A binder for the small ribosomal subunit protein bS6 from Desulfobacterales faces a chemically mixed site. Its β-strands present methionines and aromatic rings, which favor burial, among charged side chains that need water or a polar partner. The problem is to cover the first kind without stranding the second. All structures and binding effects described here are computed, and only experiments could confirm them.

Target sequence: MRRYETMVIVESDLPSEKRDPLFERMEETISQHGGMLIARDDWGTRKLAYEIKKKSRGYYLRLDYCGNGGLVSELERFCRIDDRVLKYMTVLLEKDADMAAIKAEMAKAEAAEASSAAEDADAAEATPAQEDAEKPETAEEE

Starting binder sequence: GFPPPSLEQQVRMAEMMGALNIESDDRELVERLARRVRREYPNIEATVYEYEEDGKTMYGLVLRPKPNQ

This is the structural model for those sequences.
């Protein structure tokens, strides 16, 4: 299985009611074609270094996932035909992805996110967050 | 929440997309990032600029791969 990174830039003036379903459809495309989403990172609205389709700003979304060339072709076809997508680009990160290493990376990232959320939650979460951060086998809760 | 993109991720994105803009109201931050990019990523051109948005002065850093990359 190969690991890919797709960056998608969409019109920044889309209301969230139209933008979120667009991104969810991309995630569904990944799963429906036998892929595995590793991370969805919303980078938010940024100035474009040059105008694209007469727009000076765009909303950046990064998708990190495993799959095959057929999945990439379908995801890119979706991006190509949707007028709300300003630009997209896919890069192959790993030709023979180490799925065990990737799953460990995802589990570590989830543990770090949980610890950060606990820190934000003030005194009420101080003690349990430390213990949760130290349990690597994650079949448990999140 | 979720941590912001690292500088390494943003440099890779500039290579991937041909350019990437980083914006802040903190001039010192933008200038420090530019110096760091120039030092750590010699294949990337880092250009600092300023602009006005809603009457406020803002600062930008545009990252571009250099020619012959």
């Amino acid at each position: 299985m190969r690991r890919y990174e797709t960056m998608v830039i969409v019109e920044s003036d889309l209301p969230s009611e139209k933008r979120d379903p667009l991104f969810e459809r991309m995630e569904e495309t990944i799963s429906q074609h036998g892929g595995m989403l590793i991370a969805r990172d919303d980078w938010g609205t940024r100035k474009l270094a040059y105008e694209i389709k007469k727009k000076s700003r765009g909303y950046y979304l990064r998708l990190d996932y495993c799959g095959n060339g057929g999945l990439v072709s379908e995801l890119e076809r979706f991006c190509r035909i949707d007028d709300r997508v300003l630009k997209y680009m896919t890069v192959l990160l790993e030709k023979d992805a180490d799925m065990a290493a990737i799953k460990a990376e995802m589990a570590k990232a989830e543990a770090a996110e949980a610890s950060s959320a606990a820190e934000d939650a003030d005194a009420a979460e101080a003690t349990p967050a430390q213990e949760d951060a130290e349990k690597p086998e994650t079949a448990e809760e999140e | 929440g979720f941590p912001p993109p690292s500088l390494e991720q943003q440099v890779r994105m500039a290579e991937m997309m041909g350019a990437l803009n980083i914006e802040s109201d903190d001039r010192e931050l933008v200038e420090r990032l530019a110096r760091r990019v120039r030092r750590e990523y010699p294949n990337i051109e880092a250009t600092v600029y300023e602009y006005e948005e809603d009457g406020k002065t803002m600062y930008g850093l545009v990252l571009r791969p250099k020619p012959n990359q």

The starting binder lays its first helix across target Met7, Trp43 and Met89, and its first strand beside target Arg46 and Lys47. It serves as the initial running best. Every mutation is in the binder.

## Candidate 1

Following Asn21Asp, Glu23Asp and Arg64Leu, the predicted complex is far less stable. Binder Asn21 and Glu23 originally meet target Arg46 and Lys47, with Glu23 forming a salt bridge to target Arg57; Arg64, in the third strand, is peripheral. The shorter Asp23 may fall short of its partners, but the variant cannot be placed reliably.

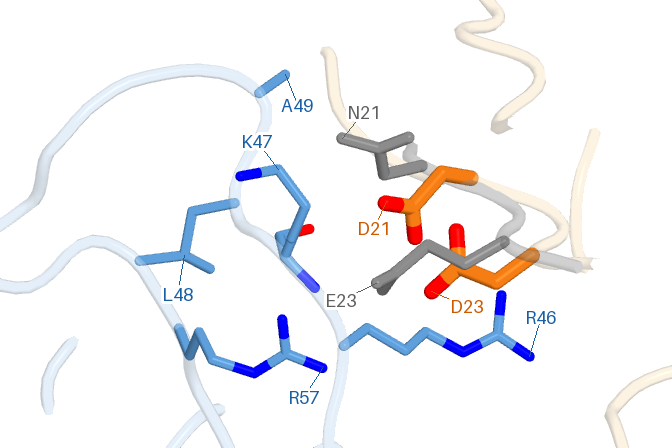
Asn21Asp and Glu23Asp are overlaid on the earlier pose near target Arg46, Lys47 and Arg57, with old side chains gray, new ones orange and target residues blue. These views use one predicted model apiece and draw its polar contacts as dashes; the text goes by what most predictions agree on, which may be fewer bonds.

## Candidate 2

Computationally, the binder carrying Phe2Leu, Pro3His, Pro4Arg and Leu29Tyr binds far more favorably than the running best. The pose shifts and the previously idle N-terminal loop engages. Leu2 rests on target Asp42, His3 lies against target Asp41 and Trp43, and Arg4 hydrogen-bonds to target Thr127. His3 also forms a backbone hydrogen bond with Asp42, plausibly helped by the amide NH that proline lacks. Tyr29, in the second helix, makes no lasting contact. All four mutations are carried forward.

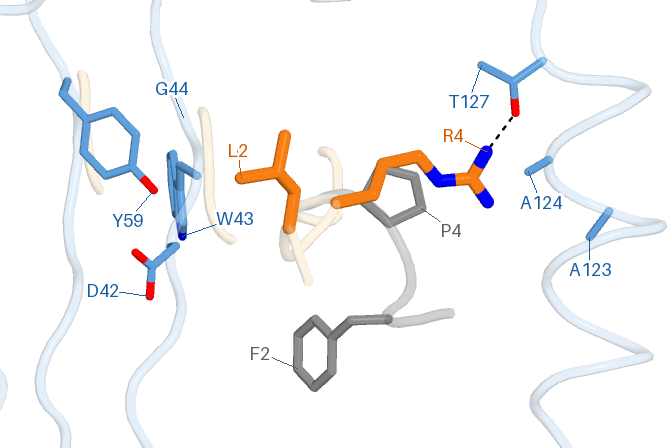
Phe2Leu and Pro4Arg are shown near target Asp42, Trp43 and Thr127, with the old binder overlaid on the new pose.

## Candidate 3

In the Ala19Thr, Leu20Glu, Ile22Arg and Glu45Leu variant, the binder's modelled hold is much weaker. Ala19 and Leu20 had supplied nonpolar contacts to target Tyr50 and Tyr60, while positions 22 and 45 contributed little. No dependable pose emerges, though burying a carboxylate against Tyr60 would probably be costly.

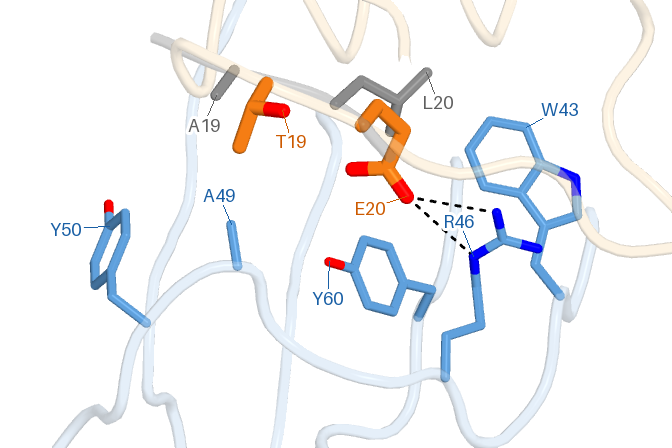
Leu20Glu and Ala19Thr are shown with target Trp43, Tyr50 and Tyr60.

## Candidate 4

With Gln9Arg, Ser24Leu, Glu45Asp and Glu50Asp, predicted binding worsens sharply. Only position 9, in the first helix, touches the target. Arg9 keeps the contact with target Trp43 and gains a salt bridge to Asp41, but approaches the like-charged Arg62. Binder His3 loses its backbone bond as the pose shifts, so the new ion pair may come at too high a price.

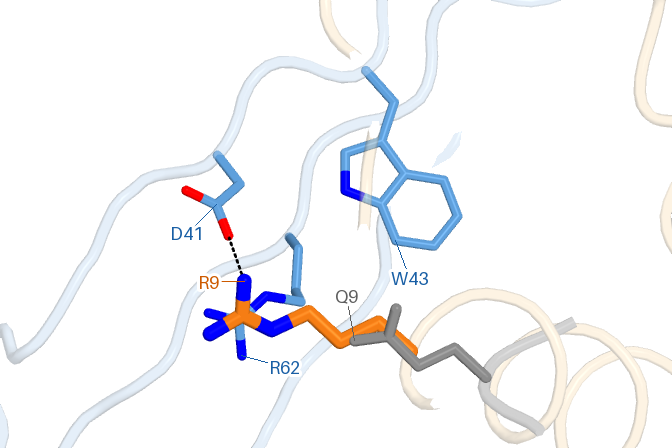
Gln9Arg is shown with target Asp41, Trp43 and Arg62.

## Candidate 5

Following Gly1Glu, Asp26Thr, Glu50Ile and Glu53Lys, the computed complex is much less stable. Position 1 only grazes target Asp42, and the others have no persistent contact before or after. The binder shifts, parting His3 from target Trp43 and Ala19 from target Tyr50, for reasons these contacts leave unclear.

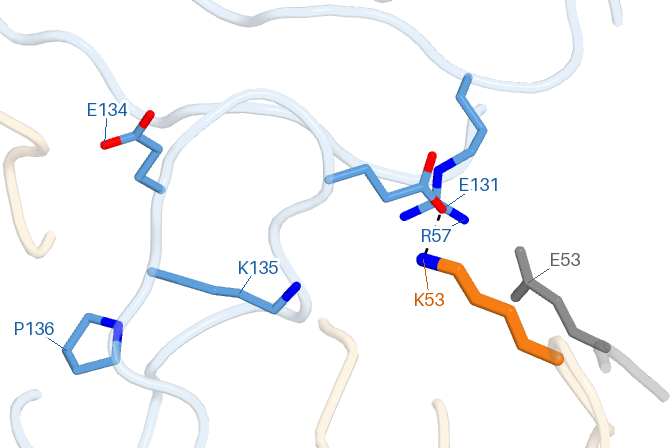
Glu53Lys is shown with target Arg57, Glu131 and Glu134.

## Candidate 6

The binder carrying His3Tyr, Met13Phe, Met17Phe and Arg32Lys is predicted to bind far less favorably than the running best. Both helix phenylalanines touch more of the target, Phe13 adding Ile9 and Tyr60 and Phe17 adding Met7, Tyr88 and Met89. However, the backbone bond to target Lys87 disappears, and Tyr3 misses target Trp43. Lys32 merely brushes the target's tail. Rigid rings may displace a helix that flexible methionines allow to settle.

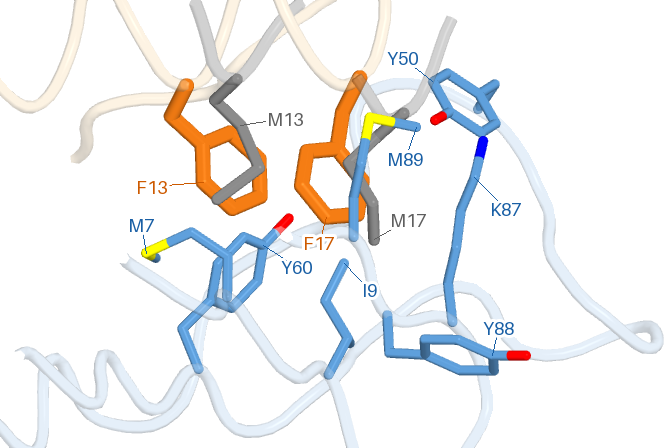
Met17Phe and Met13Phe are shown with target Met7, Ile9, Tyr60 and Met89.

## Candidate 7

In the His3Met, Pro5Asp, Met13Arg and Asp26Gly variant, the expected hold on the target is far weaker. His3, Pro5 and Met13 had all leaned on target Trp43, with Asp26 outside the interface. The new arrangement is uncertain, but introducing charges around this tryptophan is a likely liability.

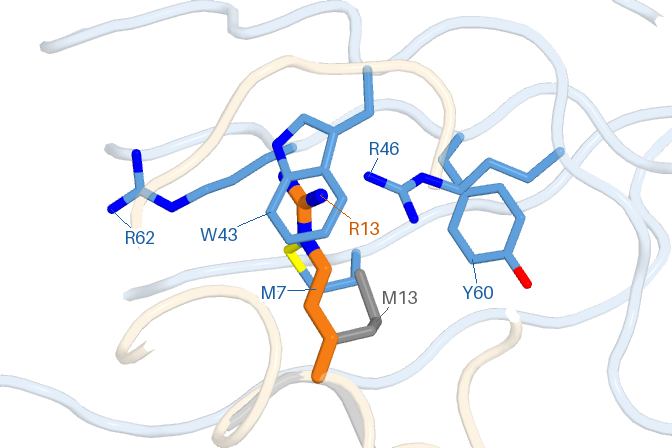
Met13Arg is overlaid on the earlier pose near target Met7, Trp43 and Arg62.

## Candidate 8

The mutations here are Met16Tyr, Asp25Tyr, Glu50Arg and Tyr51Trp, and computed binding worsens greatly. In the first helix, Tyr16 retains target Met89 and Val91 but loses Met7, suggesting that a ring fits less well than a pliable chain. Trp51 gives up a marginal contact with target Lys47, and positions 25 and 50 stay clear. The shift in pose also costs binder Met17 its backbone bond to target Lys87.

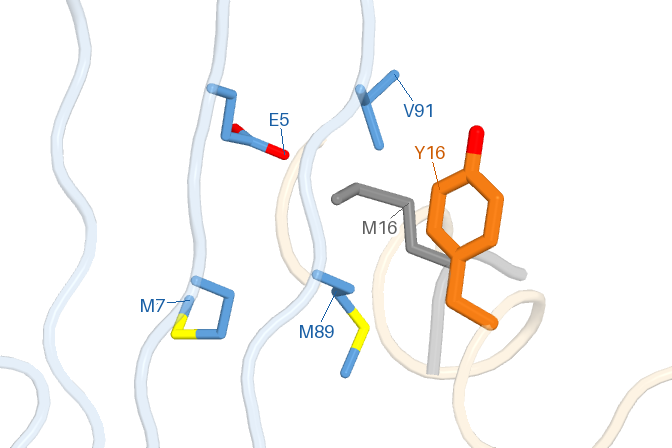
Met16Tyr is shown with target Glu5, Met7, Met89 and Val91.

## Candidate 9

Following Gln9Glu, Met17Leu and Leu20Phe, the predicted complex is more stable. Where Leu20 touched only target Tyr60, Phe20 also reaches Trp43 and Arg46, an aromatic and cationic setting well suited to a phenyl ring. Glu9 stays on target Trp43, while Leu17 sits against target Met7 and Lys87 without its predecessor's backbone bonds. As the pose adjusts, binder Pro5 meets target Arg46, and binder Gln10 and Asn21 lose their hydrogen bonds to it. Better packing may outweigh those losses, although no mutation is tested alone. All three are carried forward.

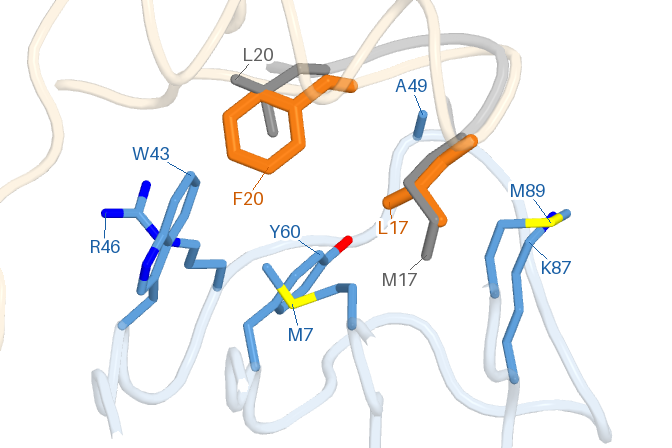
Met17Leu and Leu20Phe are shown with target Met7, Trp43, Arg46, Tyr60 and Lys87.

## Candidate 10

Computationally, the binder carrying Pro5Ala, Asn21Val and Glu23Leu binds much less favorably than the running best. Asn21 and Glu23 had hydrogen-bonded to the backbone of target Lys47, which valine and leucine side chains cannot do. The salt bridge to target Arg57 also becomes impossible, and Ala5 offers target Trp43 less surface. These explanations are tentative because the pose is unresolved.

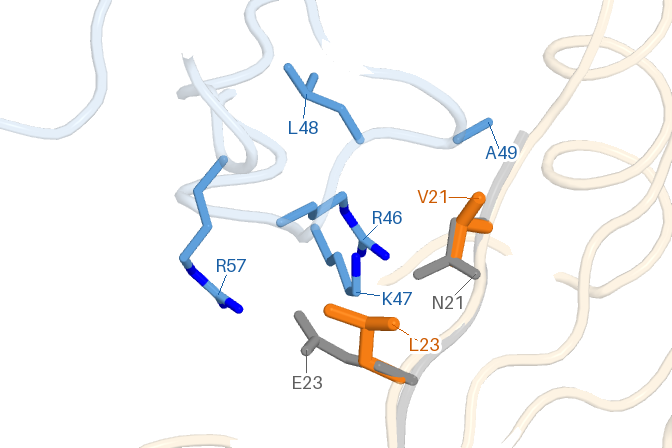
Glu23Leu and Asn21Val are overlaid on the earlier pose near target Lys47, Ala49 and Arg57.

## Candidate 11

In the His3Phe, Met13Phe, Leu17Phe and Phe20Leu variant, the modelled hold is much weaker. Phe3 preserves the histidine's contacts, and Phe13 and Phe17 again spread over target Ile9 and its neighbors. Leu20 retreats to target Tyr60 alone. Hydrogen bonds to target Arg46 return without rescuing the design, which suggests that they matter less than the fit of the nonpolar core.

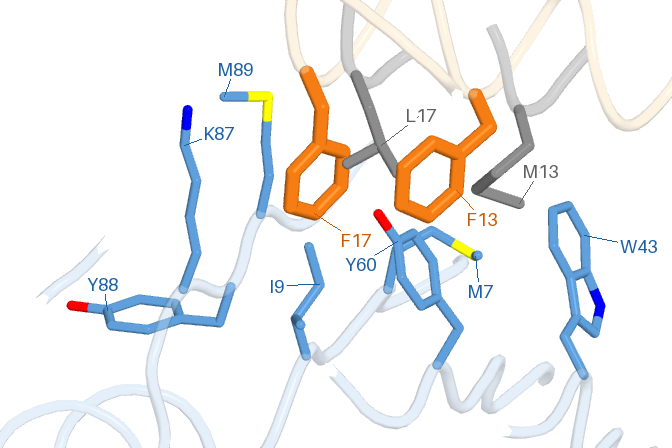
Leu17Phe and Met13Phe are shown with target Met7, Ile9, Trp43 and Met89.

## Candidate 12

With His3Arg, Met16Tyr, Phe20Tyr and Arg35Tyr, predicted binding worsens. Arg3 forms a salt bridge with target Asp41, but leaves Trp43 and nears Arg62. Tyr16 hydrogen-bonds to target Glu5 while again losing Met7, and Tyr20 no longer lies against target Arg46. Position 35 stays off the interface. The polar gains apparently fail to repay the lost packing.

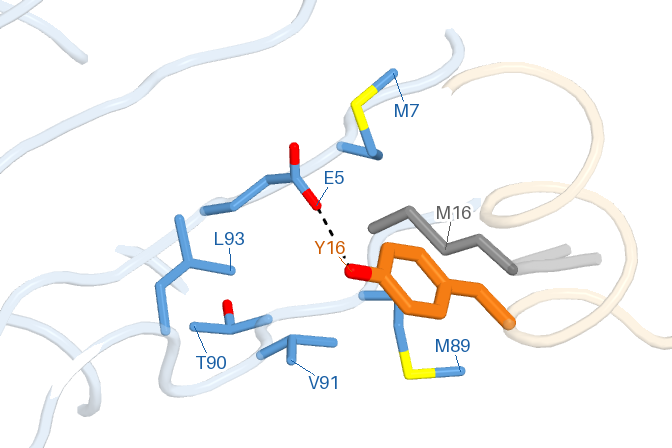
Met16Tyr is shown with target Glu5, Met7, Met89 and Val91.

## Candidate 13

Following Leu2Met, Arg32Leu, Arg35Phe and Arg39Ser, the computed complex is less stable. Met2 touches target Asp42 and Gly44 just as leucine does, and the other positions, all in the second helix, have no stable target contact. The contacts do not account for this decline.

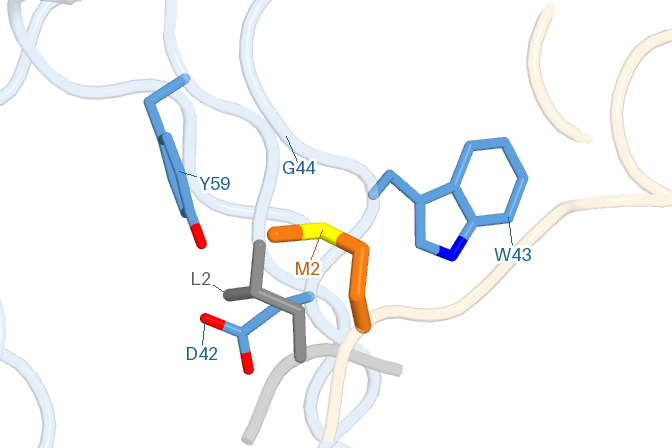
Leu2Met is shown with target Asp42, Trp43 and Gly44.

## Candidate 14

The binder carrying Glu9Arg, Leu17Tyr and Glu53Ile is predicted to bind far less favorably than the running best. Glu53, in the second strand, had paired with target Arg57, as isoleucine cannot. Tyr17 may crowd leucine's place beside target Met7, and Arg9 may repel target Arg62, but no trustworthy structure is available to check.

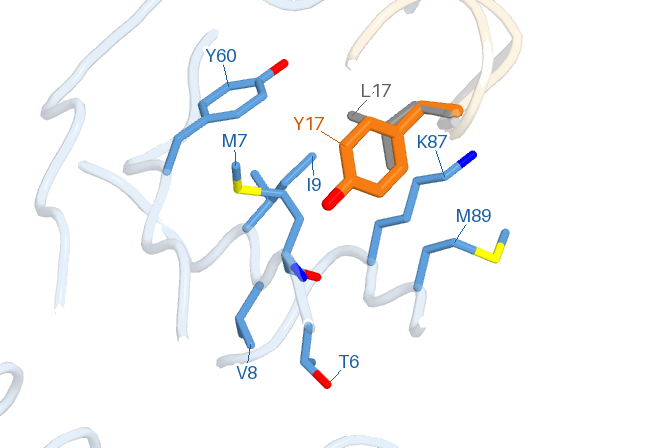
Leu17Tyr is overlaid on the earlier pose near target Met7, Ile9 and Lys87.

## Candidate 15

In the His3Ile, Gln10Val, Arg12Gln and Arg39Lys variant, the expected hold is far weaker. Neutral Gln12 cannot keep the helix's salt bridge to target Glu5, and Ile3 removes the ring beside target Trp43. Gln10 had been marginal and Arg39 out of contact. With the binder's position in doubt, the cause remains open.

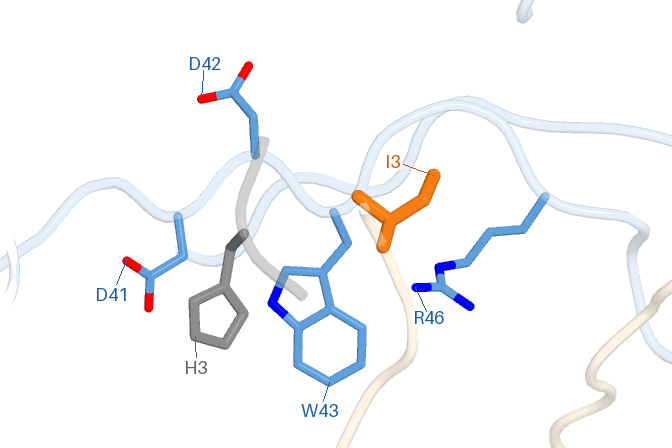
His3Ile is overlaid on the earlier pose near target Asp41, Asp42 and Trp43.

## Candidate 16

The mutations here are Pro5Lys, Ala19Tyr, Arg32Ile and Tyr51Glu, and modelled binding worsens severely. Lys5 would bring positive charge where proline meets target Trp43 and Arg46. Tyr19 adds bulk where alanine meets target Tyr50, and Glu51 removes a ring from target Lys47; position 32 had no lasting contact. Any of the three interface changes could contribute, since the prediction yields no firm pose.

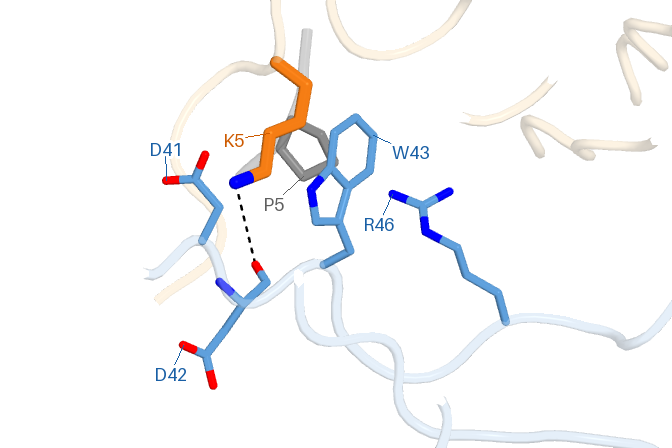
Pro5Lys is shown with target Asp41, Trp43 and Arg46.

## Candidate 17

Following Arg4Glu, Glu23Arg and Arg35Lys, the predicted complex is far less stable. Arg4 no longer has a consistent partner in the running best, Glu4 only skims target Arg46, and position 35 stays clear. Arg23, however, loses the hydrogen bond to target Lys47 and faces target Arg57 with a like charge. Turning a salt bridge into a repulsion is the most plausible cause.

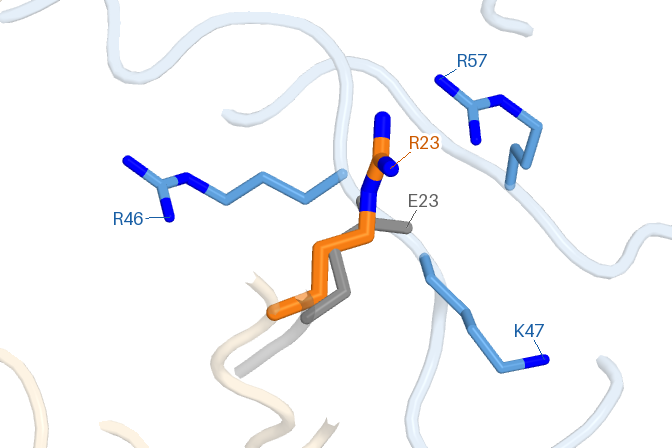
Glu23Arg is shown with target Arg46, Lys47 and Arg57.

## Candidate 18

Computationally, the binder carrying Leu17Arg, Arg32Lys, Tyr51Ile and Glu53Ala binds far less favorably than the running best. Arg17 would place a cation against target Met7 and Lys87, while Ile51 and Ala53 remove the ring on target Lys47 and a salt bridge to target Arg57. Position 32 had been outside the interface. No credible pose is found, so these remain inferences.

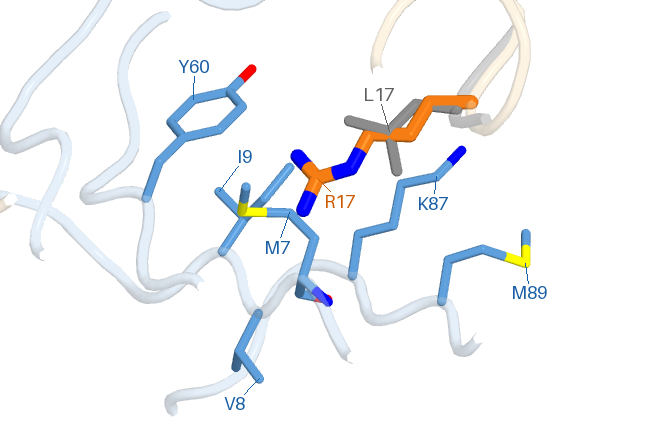
Leu17Arg is overlaid on the earlier pose near target Met7, Ile9 and Lys87.

## What the target asks of a binder

The best design is candidate 9, which combines Phe2Leu, Pro3His, Pro4Arg and Leu29Tyr with Gln9Glu, Met17Leu and Leu20Phe. It is predicted to bind far better than the starting design, with a confidently modelled interface.

Final binder sequence: GLHRPSLEEQVRMAEMLGAFNIESDDREYVERLARRVRREYPNIEATVYEYEEDGKTMYGLVLRPKPNQ

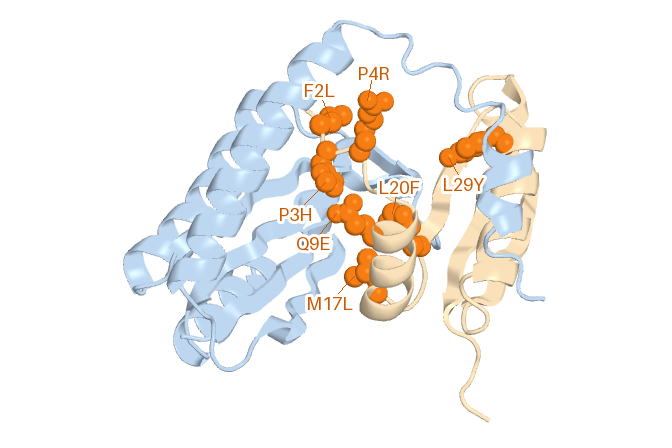
The final complex is shown with the target pale blue, the binder pale orange and side chains that differ from the start as orange spheres.

Because mutations come in groups, individual preferences are inferred. The predictions favor a nonpolar core in which binder Met13, Met16 and Leu17 cover target Met7 and its neighbors, while Phe20 spans target Trp43, Arg46 and Tyr60. In the N-terminal loop they favor Leu2, His3 and Pro5, with position 3 bonding to the backbone of target Asp42. Nearby, Glu9 rests on target Trp43, and a small Ala19 meets target Tyr50.

At the rim they favor complementary polar groups: binder Arg12 for target Glu5, Asn21 and Glu23 for the backbone of target Lys47, and Glu23 and Glu53 for target Arg57. Binder Tyr49 and Tyr51 add rings against Lys47.

The predictions disfavor aromatic rings at binder positions 13, 16 and 17, charges in the core, shortening or neutralizing Glu23, and added positive charge near target Arg57 or Arg62.